The target is L-threonylcarbamoyladenylate synthase.

Target sequence: MDIIKKAVSVLMHDGLVVYPTETVYGLGADAFSEEAIRKVYEAKKRPIAMPVSIAVSDRDMLGAVAHIEPWMDGFFEAFLPGPVTVVLPARNCVPEVLTGGTGRIGIRMPAHPFALQLITEFDGPITATSANLHGAKDPQTPDECTITHELLIDGGRLPGTPSTVVDLQKKEIIRSGADIEKVASFLRSL

Starting minibinder, 85 residues: GPGTFTVDVSIRDPESGRRVDFSQDITLHPEDDELVLSFQFRRAFQRFLHKLRDRGADSPESRRRARELFAELYERMQEFSRRLQ

A model of the two together, with the target as the first chain:
Amino acid sequence: MDIIKKAVSVLMHDGLVVYPTETVYGLGADAFSEEAIRKVYEAKKRPIAMPVSIAVSDRDMLGAVAHIEPWMDGFFEAFLPGPVTVVLPARNCVPEVLTGGTGRIGIRMPAHPFALQLITEFDGPITATSANLHGAKDPQTPDECTITHELLIDGGRLPGTPSTVVDLQKKEIIRSGADIEKVASFLRSL
Amino acid sequence: GPGTFTVDVSIRDPESGRRVDFSQDITLHPEDDELVLSFQFRRAFQRFLHKLRDRGADSPESRRRARELFAELYERMQEFSRRLQ
């Protein structure tokens, strides 16, 4: 059984998968399973009040988890898939713990073939948080992913520049990261 | 307000002779549109297909019956959702 099929099985049983992206290694769990999400918070020692982003594989999945305005399509065409996390109003299917009770969810569409294949074959969003203890340095190699997990998809050494986080509705950059200049330029043109 | 729609399915695989039972609750909200409904339902269908494969009960006939049963269930879920609205 190939590694992606094993990883899908882990996700289906509320397990944790470490997966590569074009930035850092992520810790994935079924984003619709409150039990799997609890395991993410415990593994990271992350305060329950702090939100956790999710990863999607395509625009239909994005629209199923978040409220989209037509003007945003230009942003999505320019930056998704890519190392950008967009914060949007969450639809009700998104567990409140992932929003930190704010009703807003960070969404990534990672530009990495293993990540996209995993999410596509699982056919649902997974958590998109770095595979490290909360506050620790972001993991760039399999050996650095010491956090609790059932399976790791080895993507080798990753670049290590975290995603840029943007609140698209508010047109604000929340965290500077990869593609920051392109994102800032797009927001100014609005 | 929100409502719970329950997916209950049982199939006996003719090739293995095994019975596979599956039950999953889906929480629906009055504002859910067709995209959300189809996505939530497809997740339940995929979980059932995964269970068939895990049990060695995923013959072509069992997969065909699963598609038929889930198509009927989806129509009932859509009706349930409309009543919430």

Every structure and every effect on binding described here comes from computation rather than experiment.

Trial 1 makes the changes F39S/R42Q/R47A, all on the binder's first helix. F39 lies against target residues F32, M61, A64, D123, G124 and P125, and R42 forms a salt bridge with target D123. R47 pairs with target D30, leans on target M12 and hydrogen-bonds to its backbone. The variant ranks worse than the starting design, which remains the incumbent, the design to beat. Its position on the target is uncertain. Losing a large hydrophobic side chain along with two positive charges is a likely cause, though the cost cannot be divided among the changes.

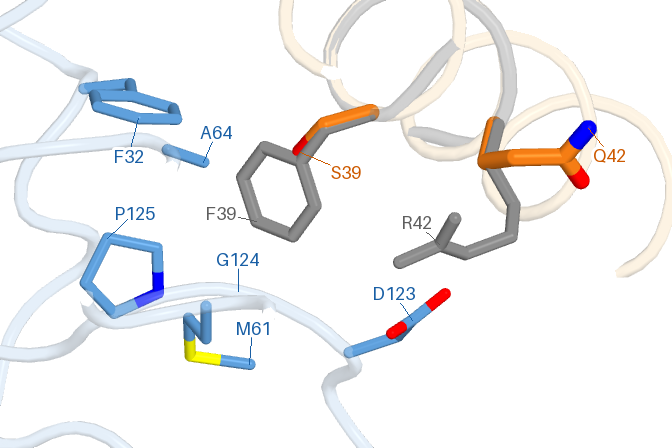
F39S and R42Q laid onto the starting design's pose near target F32, M61, A64 and D123, with old side chains in gray, new ones in orange and target residues in blue. Dashes in these pictures mark polar contacts in a single prediction; some don't hold up in repeat predictions, and the text doesn't count them.

Trial 2 is H29Y, in a binder loop where the histidine rests against target N92. The variant scores far above the starting design and becomes the incumbent. Y29 rests against the same asparagine, while elsewhere binder R43 loses its contact with target F122. The larger ring may cover N92 more fully, but the contacts alone do not explain so large a gain.

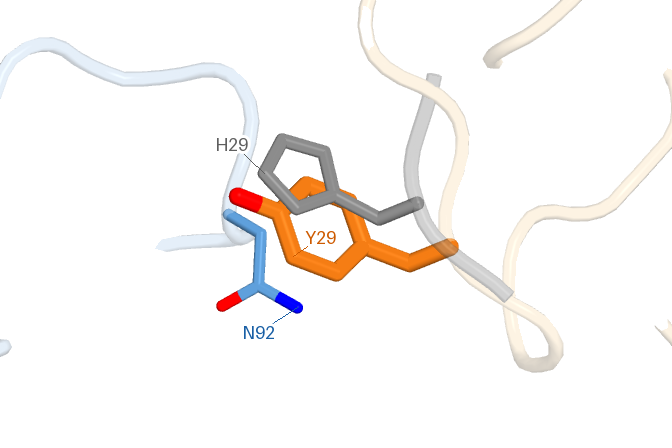
H29Y beside target N92.

Trial 3 tries D54E on the first helix, where the aspartate hydrogen-bonds to target H13. It ranks about level with the incumbent and is not kept. E54 makes the same hydrogen bond, which suggests that a carboxylate can reach this histidine from either length of side chain.

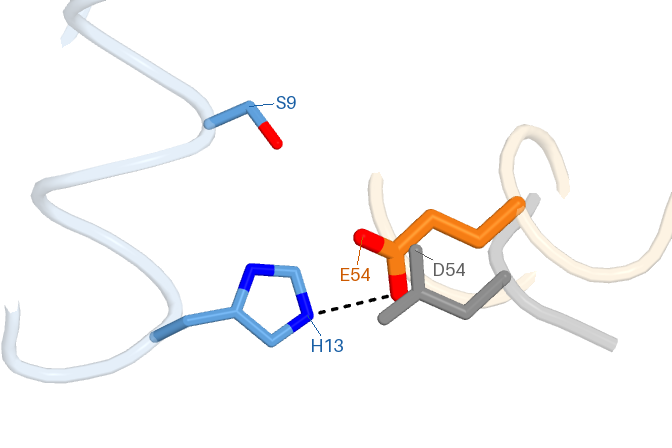
D54E with target S9 and H13.

Trial 4 makes the single change F39L on the first helix. In the incumbent, the phenylalanine touches target M61 and A64. The result is a far better predicted binder, and L39 is carried forward. The leucine keeps the contact with target A64 and meets F32 and P125 in place of M61. It is still hydrophobic, but smaller and more flexible than a flat aromatic ring, so it probably settles more comfortably into this nonpolar patch.

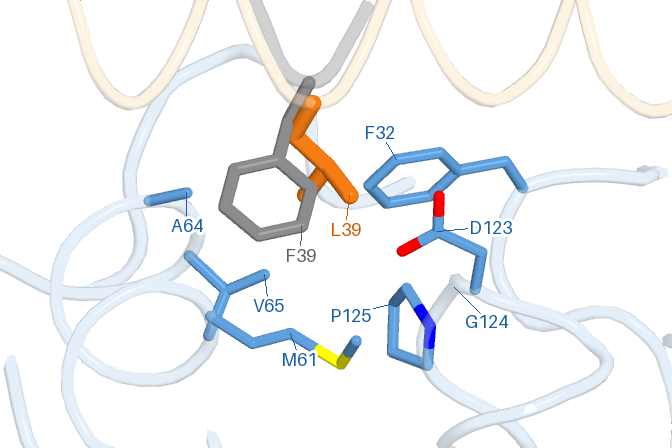
F39L among target F32, M61, A64 and P125.

In trial 5 the change is D8E, on the binder's first strand, where the aspartate has no lasting contact with the target. The variant scores about the same as the incumbent, so D8 stays. The glutamate finds no steady partner either, and a swap that preserves charge away from the interface would be expected to matter little.

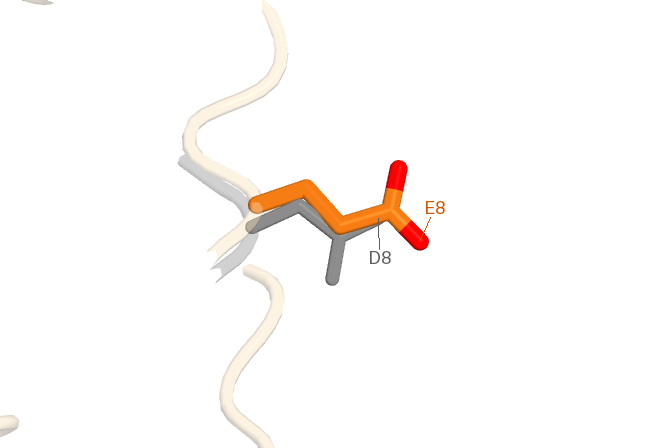
D8E, with no target residue near enough to draw.

Trial 6 moves to the second helix with R63V, replacing a binder arginine that does not engage the target in any consistent way. The ranking hardly moves, and the incumbent stands. V63 also stays out of the interface. Trading a long, charged side chain for a short, nonpolar one is chemically drastic, but it seems to make little difference at a position with no target partner.

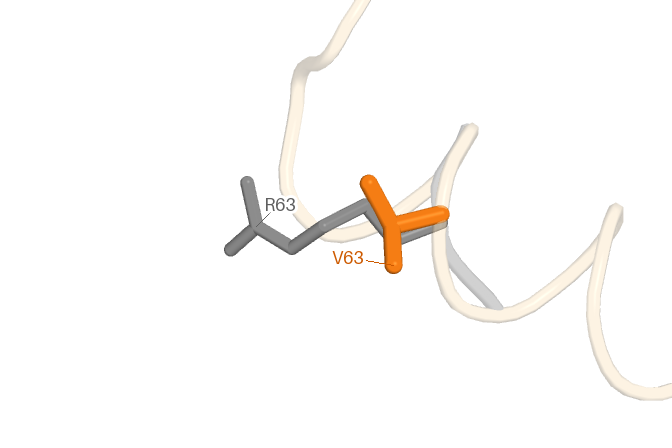
R63V on the binder, with no target residue close enough to show.

Trial 7 tests L35Y on the first helix, where the leucine nestles against target D60, G63 and A64. This variant ranks far worse and is dropped. It cannot be placed reliably on the target, so any explanation has to come from the incumbent's structure. Glycine and alanine let a neighboring side chain come very close to the target helix, and a long, rigid tyrosine may not fit at that distance.

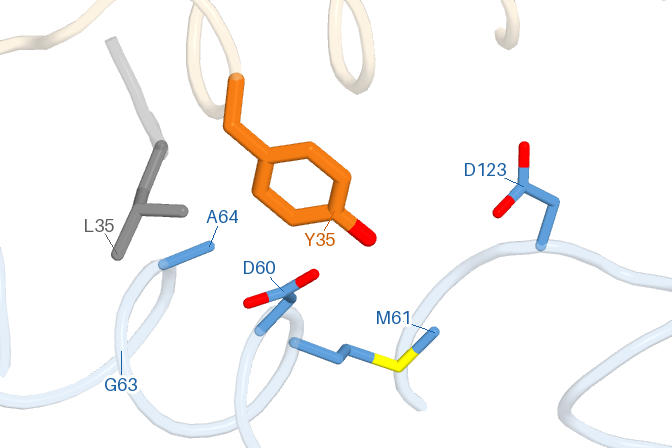
L35Y near target D60, M61, G63 and A64.

Trial 8 is L39V, changing the leucine that sits against target F32, A64 and P125. It scores far below the incumbent, and L39 is retained. No dependable binding arrangement emerges for the variant. Valine is shorter than leucine and branches right next to the backbone, so it may fail to reach the patch, and it is also less at home in a helix. Since phenylalanine also ranks behind leucine, this site appears to select for size and shape as well as hydrophobicity.

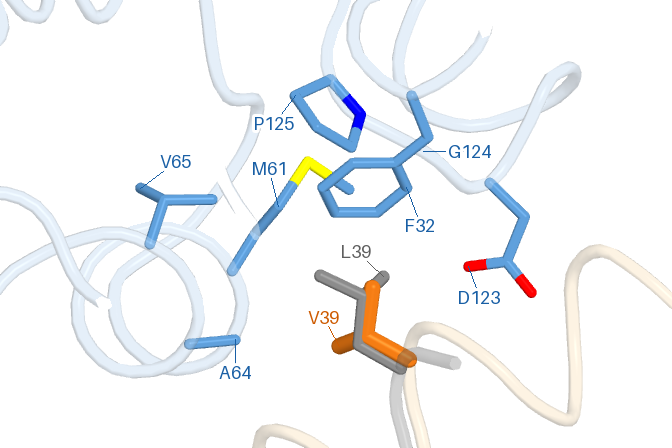
L39V facing target F32, A64, P125 and their neighbors.

Trial 9 combines L39V/Q46W/R53W along the first helix. L39 contacts target F32, A64 and P125, Q46 lies against target D123, and R53 only grazes target K5. The combination is a far poorer predicted binder and is set aside. The prediction leaves its placement unresolved. L39V is very costly alone and could account for the drop. The tryptophans evidently do not rescue it, but their own effects cannot be read from this trial.

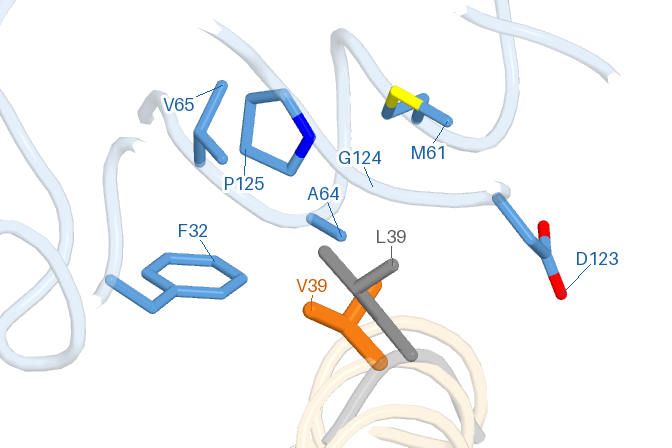
The L39V change of trial 9, with target F32, M61, A64 and P125.

Trial 10 introduces D33Y/Q40M/R42D. The binder's loop residue D33 forms a salt bridge with target R91. On the first helix, Q40 brushes target F32 and C93, while R42 lies along target D123 and pairs with its charge. The variant ranks far worse, leaving the incumbent in place, and it has no trustworthy modelled position. Electrostatics offers a plausible reading: tyrosine cannot replace the negative charge facing R91, and an aspartate at 42 would be expected to repel D123. With all three changes made together, none can be singled out.

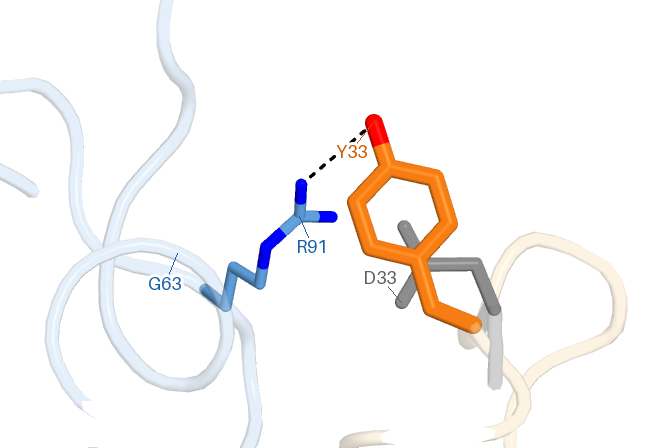
D33Y next to target G63 and R91.

Trial 11 brings together F41I/D54E/R63V. Neither F41 on the binder's first helix nor R63 on its second has a steady partner on the target, and D54 hydrogen-bonds to target H13. The variant scores above the incumbent and replaces it, so all three changes are carried forward. I41 and V63 remain outside the interface, E54 keeps the bond to H13, and the unchanged binder Q46 gains a hydrogen bond to target D123. A small shift in how the first helix sits could be responsible. D54E and R63V each made little difference alone, but F41I has no trial of its own, so the gain could come from that change or from the combination.

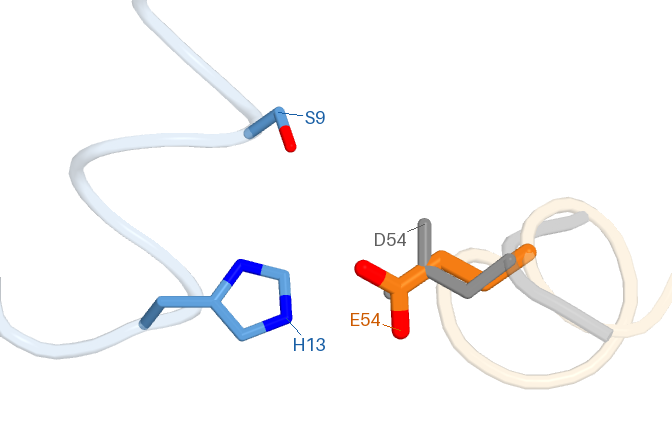
The D54E change of trial 11, beside target S9 and H13.

Trial 12 tries T6S/H50N/R82E. T6 on the binder's first strand and R82 on its second helix make no persistent target contact. H50, on the first helix, hydrogen-bonds to target S9 and presses against both S9 and M12. This design is a poorer predicted binder than the incumbent and is not adopted. N50 still touches M12 but loses S9, and the other two positions stay out of contact. Asparagine may be too short to stand in for the histidine ring. That is the most visible explanation, although the accompanying changes could also act through the binder's fold.

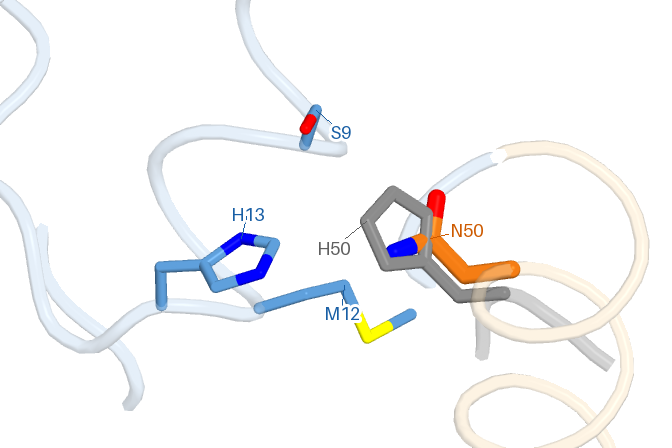
H50N with target S9, M12 and H13.

Trial 13 makes the change L35D, at the leucine that covers target D60, G63 and A64. The variant scores far below the incumbent, and L35 stays. Of those partners, the aspartate keeps only A64. It probably gives up nonpolar contact while bringing a negative charge close to the target's own D60. Together with the tyrosine result, this suggests a site suited to a medium-sized, nonpolar side chain.

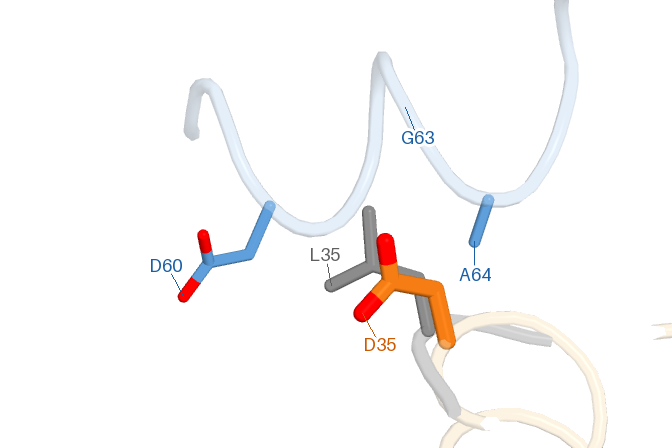
L35D against target D60, G63 and A64.

In trial 14 the changes are Y29F/R43K/E54F. The binder's Y29 rests on target N92, R43 forms a salt bridge with target D30 and leans on target F32, and E54 hydrogen-bonds to target H13. The variant ranks far worse and is discarded. Its docking is too uncertain to reveal new contacts. Each change removes a polar group that may matter: the hydroxyl at 29, the carboxylate at 54, and the flat guanidinium at 43, where lysine keeps the charge but not the shape. Any or all of them could contribute.

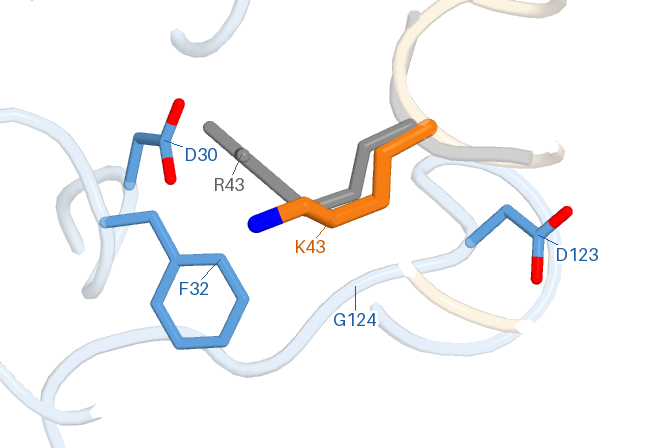
R43K laid onto the incumbent's pose, near target D30, F32, D123 and G124.

Trial 15 is Y29S, replacing the loop tyrosine that lies against target N92. It ranks worse, so Y29 is kept. The serine makes only glancing contact with N92. Both side chains carry a hydroxyl, so that group alone is apparently not enough. With histidine also ranking behind tyrosine, the reach and surface of the larger ring are the likely advantage.

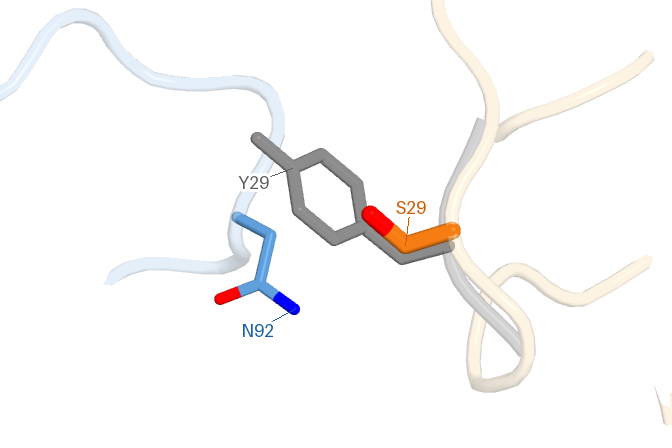
Y29S beside target N92.

Trial 16 tests E54N, at the first-helix glutamate that hydrogen-bonds to target H13. The variant scores below the incumbent and is not kept. N54 hardly reaches H13, and binder H50 now rests against that histidine, evidently without making up the loss. Aspartate is about as long as asparagine and ranks level with glutamate in trial 3, so the missing carboxylate is a likelier cause than the shorter side chain.

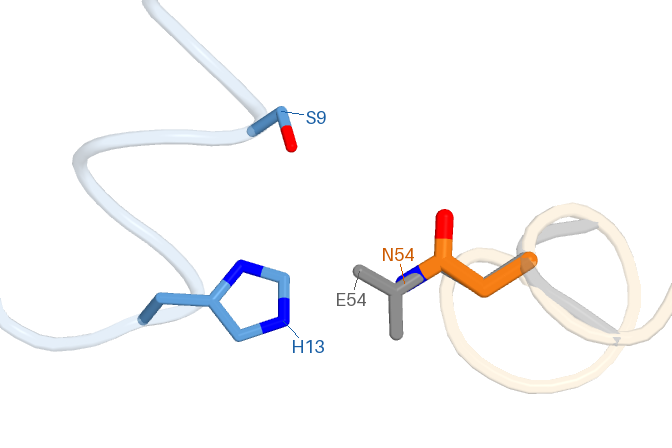
E54N with target S9 and H13.

The best design overall is the one from trial 11. It carries H29Y/F39L/F41I/D54E/R63V, ranks far better than the starting design and has a confidently predicted interface.

Final sequence: GPGTFTVDVSIRDPESGRRVDFSQDITLYPEDDELVLSLQIRRAFQRFLHKLRERGADSPESVRRARELFAELYERMQEFSRRLQ

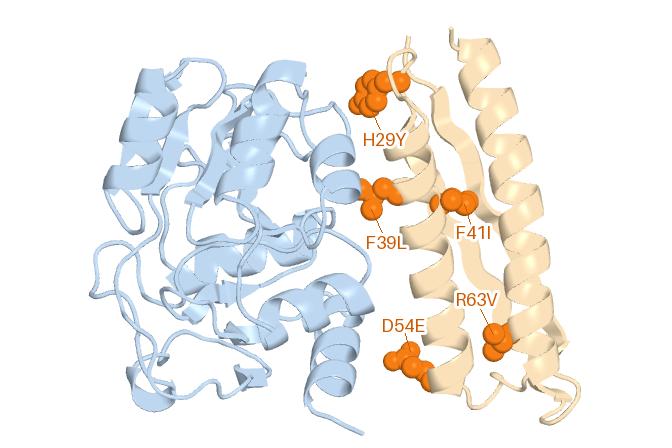
The whole final complex, with the target in pale blue, the binder in pale orange and the side chains that differ from the start as orange spheres.

Against this target, the predictions favor a binder helix that offers well-fitted nonpolar side chains next to a run of charged and polar ones. Leucine is the preferred residue among those tried at binder position 35, against target D60, G63 and A64, and at 39, against target F32, A64 and P125. Binder V36 adds contact with target A64 and R91. Further along the helix, R42 and Q46 engage target D123, R43 and R47 pair with target D30, and H50 meets target S9 and M12. Those residues are changed only in groups, so their individual worth is less certain. Position 54 does best with an acidic side chain facing target H13.

In the loop before that helix, the predictions favor tyrosine at 29 against target N92, alongside binder E31, which hydrogen-bonds to N92, and D33, which pairs with target R91. They argue against tyrosine or a negative charge at 35, valine or phenylalanine at 39, a small serine at 29 and a neutral asparagine at 54, as well as combinations that strip away the interface arginines or H50. Positions 8 and 63, which lie outside the modelled interface, tolerate the substitutions tried.